Sequence changes in a minibinder against phosphopantetheine adenylyltransferase

Target, phosphopantetheine adenylyltransferase from the Bacteroidota/Chlorobiota group: MLTFDPFTYGHRDVLERALRVFDRVEVTVGVNIEKDTLFSTEERTDLIQRCTEDLDGVRVVAHEGLIVDRARDTGAAALVRGLRQVSDFDAEFRMAFANRKLAPELETVFFMTSEEYALISSSMVRDAHRWEGDVSKFVPPPVVEALKQKKSHRA

Starting binder: GSVRMYENDNGSPAVEVEFKGKTYDLMWNATRRDAKIVLVLLNEASEEDAKEVGRLAARAVAKRFRINRPTKVWVFTPDGKELEIEVRP

Modelled complex:
Amino acid sequence: MLTFDPFTYGHRDVLERALRVFDRVEVTVGVNIEKDTLFSTEERTDLIQRCTEDLDGVRVVAHEGLIVDRARDTGAAALVRGLRQVSDFDAEFRMAFANRKLAPELETVFFMTSEEYALISSSMVRDAHRWEGDVSKFVPPPVVEALKQKKSHRA
Amino acid sequence: GSVRMYENDNGSPAVEVEFKGKTYDLMWNATRRDAKIVLVLLNEASEEDAKEVGRLAARAVAKRFRINRPTKVWVFTPDGKELEIEVRP
């Protein structure tokens, strides 16, 4: 579960890797940090759906609450997380421990992103957009178009 | 102590707390429906400091998500402890 403001090729890479192992993957859009997002929850959900319509076995859902409760309610076998670099692992490992204490039956599975996408983040995309930079190498085309439409409201 | 909510570099919800001249970073997840907050403290702290940092973080989270009732809070520490506290509106 992430904010996905916006969805990036880094996120898509993790999703594709997860689909090599799991038949079905839910992309859970977190509502917990909705305030001051560039895109609304509905916009983020729709953009991810459009960015992943070529992938079988993907479900995109918005969720307000604990991710462990969502996983339990849906019978998910595991939480899927991406790691861009070794420094991400300590925080992600600690969160995985917390989630296991709350839901002992739930596993967390980590996928390393490809080197090509390791430096891509939603915050970098938002910063590049603010400075009118070209983001087409960082995000799928539906996100590029949506960012163009947001430009008039950021000044 | 000041409290700042943000998104960390991996895209997860985070909160920064300044307490006794130190900065503490926490990841968090919460549910308004059940009045629960999960905090993962990323910096070493005594049990007493971890609880106080947790209260400060949880109050900010509860206020932002308008949890207007007593809220159960778990603080998971770097050394693997699970601290249970409560915050009130």

All structures and the effect of every swap were predicted computationally rather than measured.

1. P13A/E82D was predicted to weaken binding. Binder position 13, on strand 2, had no steady target contact with either residue. On strand 6, E82 had only grazed target K101, whereas the shorter D82 lay against it and formed a salt bridge. That favorable pairing did not explain the loss, and the parent sequence was kept.

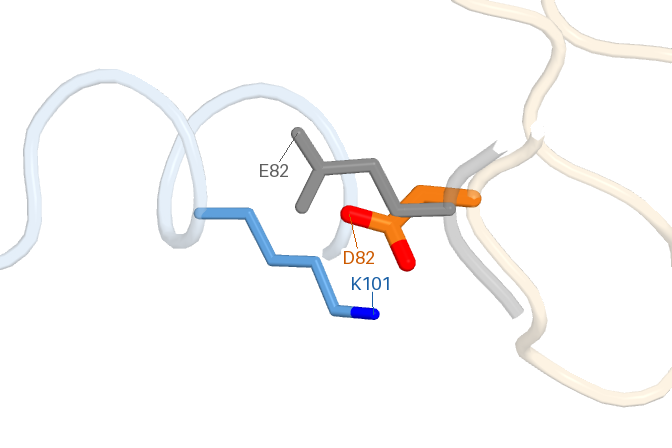
E82D beside target K101, with the old side chain gray, the new one orange and target residues blue. Here and below, any dashes link polar atoms that lie close in one sampled model; the text follows the consensus of the predictions, so the two can differ.

2. E7I/P13A/E82P gave a predicted loss and was dropped. Isoleucine on strand 1 traded E7's salt bridge with target R126 for packing on target T3, while A13 and P82 made only glancing contacts. Binder N10 lost hydrogen bonds to target E92 and the G82 backbone. New bonds from N10 to target R84 and from binder G11 to target T3 apparently did not compensate.

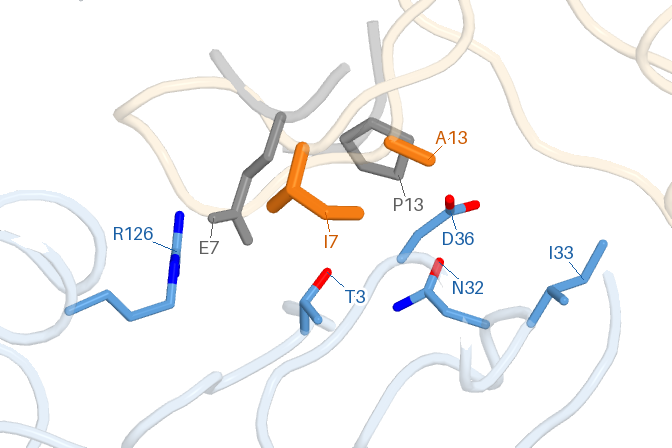
E7I and P13A with target T3, N32, I33, D36 and R126.

3. G1P/K22R was predicted to be tolerated. Neither the N-terminus nor position 22 on strand 3 held a steady target contact before or after, consistent with the neutral result. The parent sequence stayed unchanged.

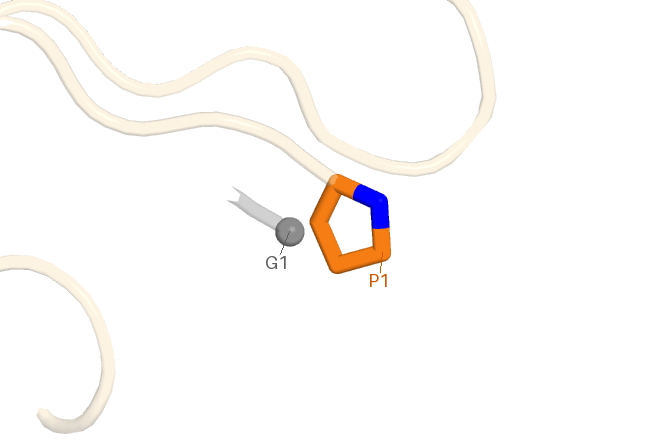
G1P, with no target residue near enough to be drawn.

4. P13I/F76V was predicted to be severely damaging and was discarded. The complex could not be modelled reliably, so the new contacts were unknown. In the parent sequence, F76 on strand 5 covered target A98, K101 and L102, a helical patch that valine may have been too small to fill. A contribution from P13I could not be excluded.

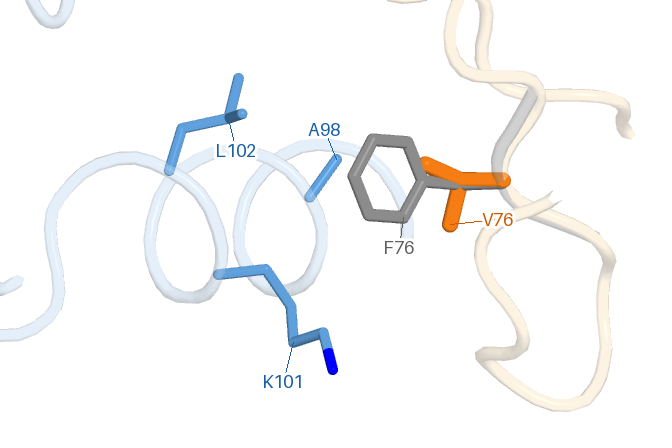
F76V laid onto the parent pose, with target A98, K101 and L102.

5. R32S/F65L/F76K produced a large predicted loss, with no dependable binding pose, and was rejected. Loop residue R32 had only brushed target E64, and F65 on the binder's helix had brushed target V31, N32 and I33. F76K replaced a well-packed ring with a flexible, charged chain near target K101. As in candidate 4, losing the ring was a plausible but unisolated cause.

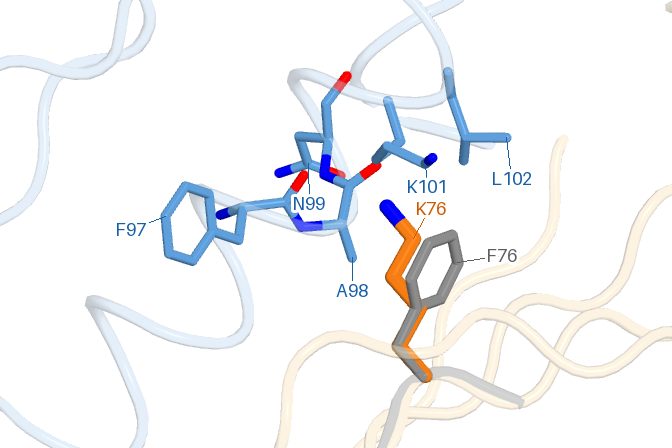
F76K laid onto the parent pose, with target F97, A98, N99, K101 and L102.

6. D9Y/N29Q left predicted binding about the same and was not adopted. In the binder's loop, Y9 kept the backbone hydrogen bond to target R84 and added packing against it. On strand 3, N29 had bonded to the target backbone at G65 and I67. The longer Q29 kept the I67 bond and the packing on target L66, but exchanged G65 for target N99. Binder T31 also lost its packing on G65, so gains and losses may have cancelled.

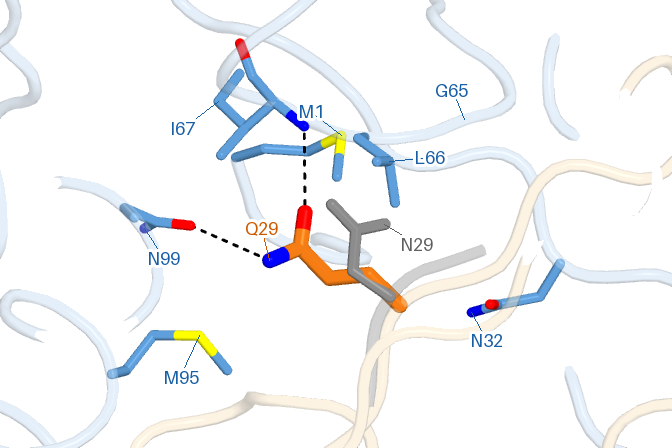
N29Q with target M1, N32, G65, L66, I67, M95 and N99.

7. V40W/E82Q was predicted to be damaging, and the parent sequence stood. V40 on strand 4 had rested on target R94 and M95, whereas tryptophan lay on M95 and A98. Binder V38 lost target L102, binder R66 came near the like-charged target K35, and Q82 had no steady contact. The bulky ring may have disturbed the fit of the sheet against the target helix.

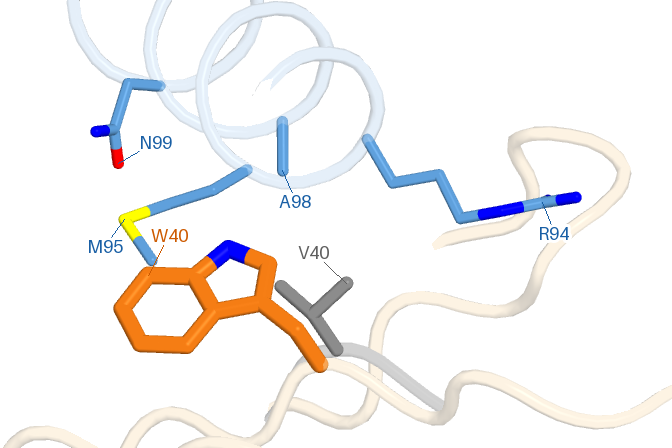
V40W with target R94, M95, A98 and N99.

8. G11L/W28H/P78E was predicted to weaken binding sharply and was discarded, having yielded no trustworthy pose. Binder G11 and W28 had lightly touched target L2 and M95, respectively, while loop residue P78 had packed on target R94 and bonded to it through the backbone. Crowding at position 11, a smaller ring at 28 or a looser loop at 78 could each have contributed.

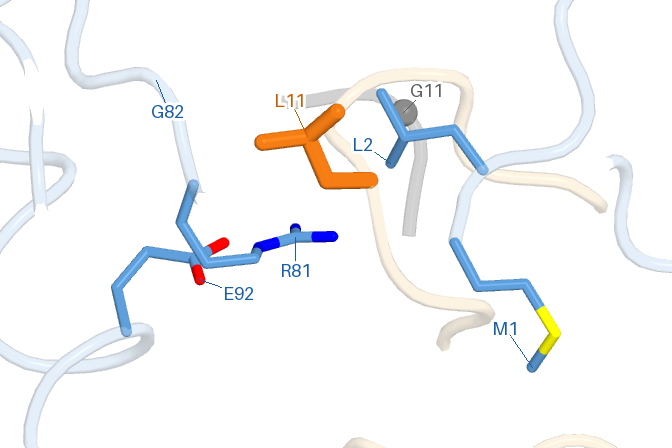
G11L laid onto the parent pose, with target M1, L2, R81, G82 and E92.

9. R32E/L42V/E82V brought a predicted loss and was not kept. E32 put a negative charge near target E64, and binder R66 again approached target K35. Loop residue L42 had packed on target A91, but the shorter valine only skimmed D90, A91 and R94. Repulsion and thinner packing probably outweighed V82's new contact with target K101.

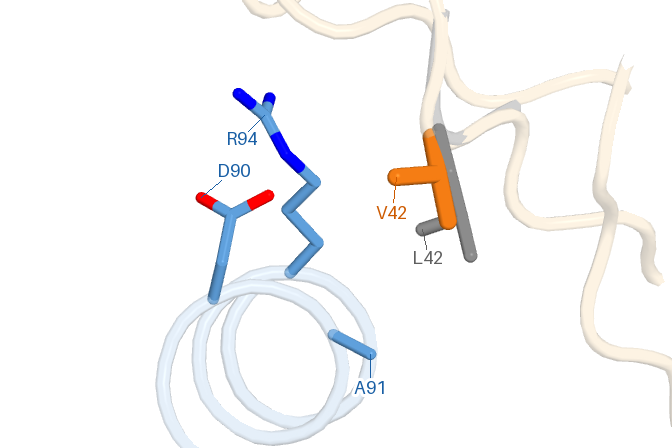
L42V with target D90, A91 and R94.

10. P13Q/A30P/D79E was predicted to be highly damaging and was rejected, with no reliable complex to inspect. Binder P13 and D79 had lacked steady contacts, while A30 on strand 3 sat lightly against target G65 and L66. Proline has no backbone NH and fits poorly in most strands, making A30P a suspect, although every candidate that replaced P13 had also lost ground.

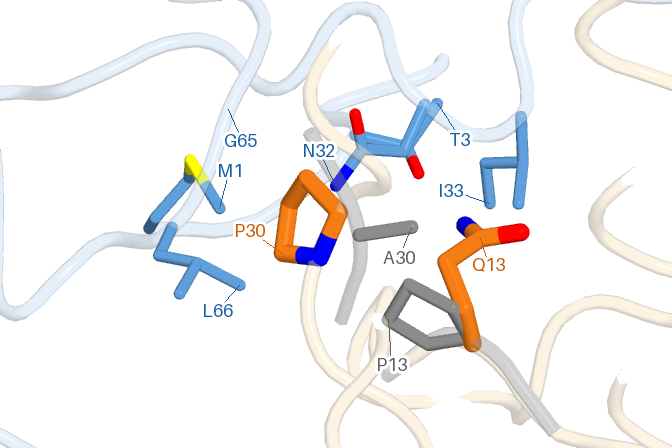
A30P and P13Q laid onto the parent pose, with target M1, T3, N32, I33, G65 and L66.

11. A30G/E82L was predicted to weaken binding, so the parent sequence remained. G30 kept the faint contacts with target G65 and L66 and added one with target N32, while L82 packed on target K101. The contacts offered no clear explanation, though glycine may have made strand 3 too flexible.

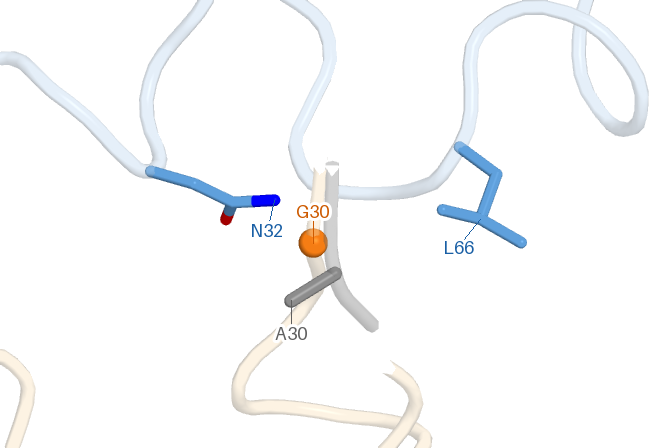
A30G with target N32 and L66.

12. N29Q/A58G was predicted to be advantageous and became the parent sequence. Q29 kept the bond to the target's I67 backbone, gave up target G65 and L66, and instead packed on target M95 and bonded to N99. Position 58 in the binder's helix had no steady contact either way. Glutamine's reach appeared to suit the site, but N29Q had been neutral alongside D9Y, so it could not take sole credit.

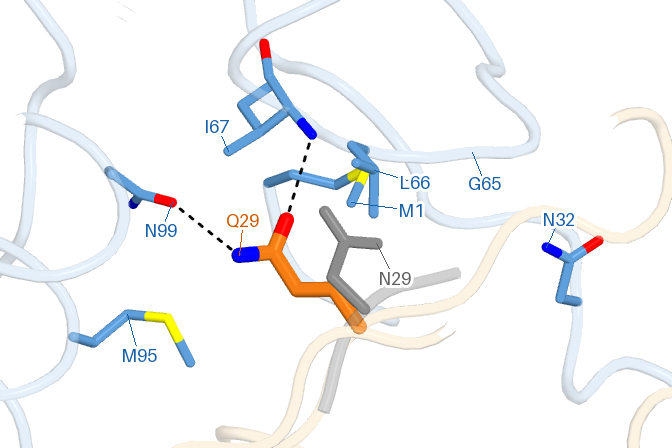
N29Q with target M1, N32, G65, L66, I67, M95 and N99.

13. A30Q/R64Y/P78D gave a predicted loss and was set aside. Q30 bonded to target E64 and paired backbone to backbone with target G65, and D78 preserved the backbone bond to target R94. On the binder's helix, Y64 exchanged R64's salt bridge with target D36 for packing on target I33 and bonds to the E34 and K35 backbone. Binder N10 also lost target G82 and D88. The lost contacts may have mattered more than the added ones.

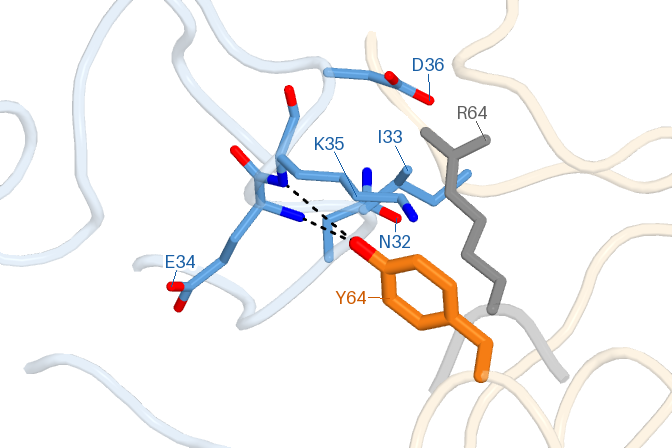
R64Y with target N32, I33, E34, K35 and D36.

14. N10I/T31P was predicted to be damaging and was dropped. I10 packed on target D88, A91 and E92 but could not reproduce asparagine's hydrogen bonds to E92 and the G82 backbone. Binder S12 lost its bond to target R81, although binder W74 gained packing on target L102. P31 only grazed target E64 and G65. A hydrophobic residue probably suited the charged site around position 10 poorly, and proline may also have strained strand 3.

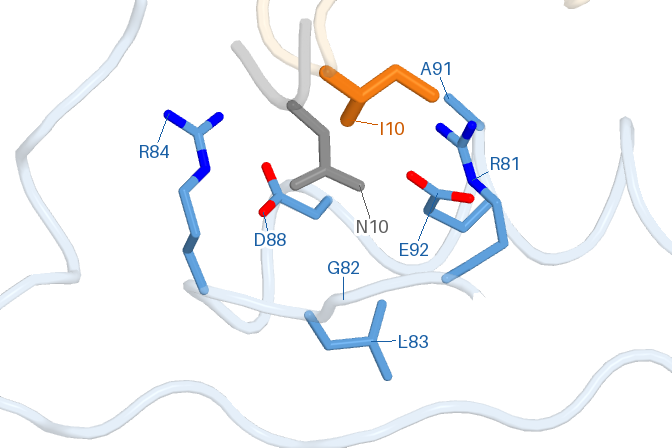
N10I with target R81, G82, L83, R84, D88, A91 and E92.

15. S12N/F65T was predicted to strengthen binding and was carried forward. On strand 2, N12 bonded to target R81 and E92 as serine had, and binder N10 added a bond to target R84. T65 kept F65's packing on target N32 but lost I33, and binder Q29 lost target M95. An amide can both donate and accept hydrogen bonds, so it may have fitted the oppositely charged pair better, though neither swap was tested alone.

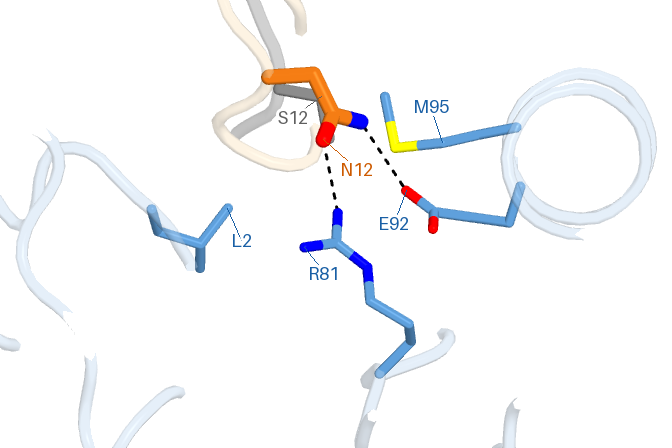
S12N with target L2, R81, E92 and M95.

16. A14M/T31S/A60L delivered a predicted gain and became the parent sequence. Neither position 14 on strand 2 nor position 60 in the helix had steady target contacts before or after. S31 only brushed target E64 and G65, where threonine had packed on G65. The new contacts arose elsewhere: binder M5 packed on target I33, and binder K36 packed on target L66 and formed a salt bridge with D69. This suggested an indirect adjustment of the fit, attributable to no single swap.

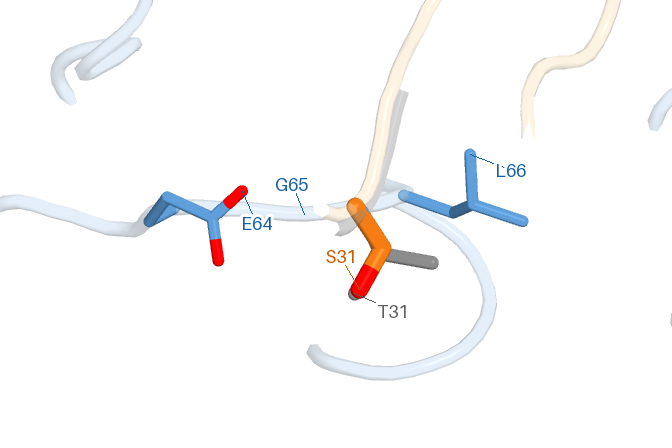
T31S with target E64, G65 and L66.

The best design was candidate 16, carrying S12N/A14M/N29Q/T31S/A58G/A60L/F65T. Its interface was modelled with confidence, and it showed a large predicted gain over the starting binder.

Final binder: GSVRMYENDNGNPMVEVEFKGKTYDLMWQASRRDAKIVLVLLNEASEEDAKEVGRLAGRLVAKRTRINRPTKVWVFTPDGKELEIEVRP

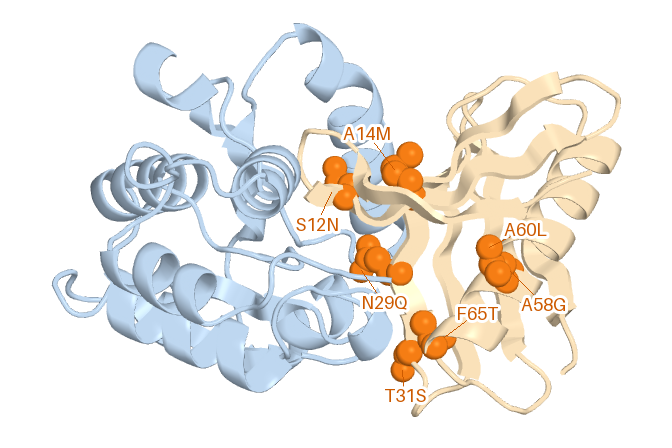
The final complex, with the target pale blue, the binder pale orange and side chains that differ from the start as orange spheres.

The predictions favored a hydrophobic binder face against target L66 and the helix from A91 to L102. This comprised M27, V38, a compact V40, a full-length L42 and the ring of F76, with P78 against target R94. The charged site formed by target R81, R84, D88 and E92 favored amides at binder positions 10 and 12. Binder Q29 and A30 hydrogen-bonded to the target backbone at I67 and G65, while binder M5, W28 and R64 covered target I33. Salt bridges joined binder E7, K36 and R64 to target R126, D69 and D36, respectively.

Because swaps always came in groups, the cautions apply to combinations. The predictions disfavored candidates that removed the ring at binder position 76, put tryptophan at 40 or a hydrophobic residue at 10, introduced proline into strand 3, broke the E7 or R64 salt bridge, or brought a negative charge near target E64. Every candidate that replaced binder P13 or E82 was also a predicted loss, so both are best retained despite their minimal contact with the target.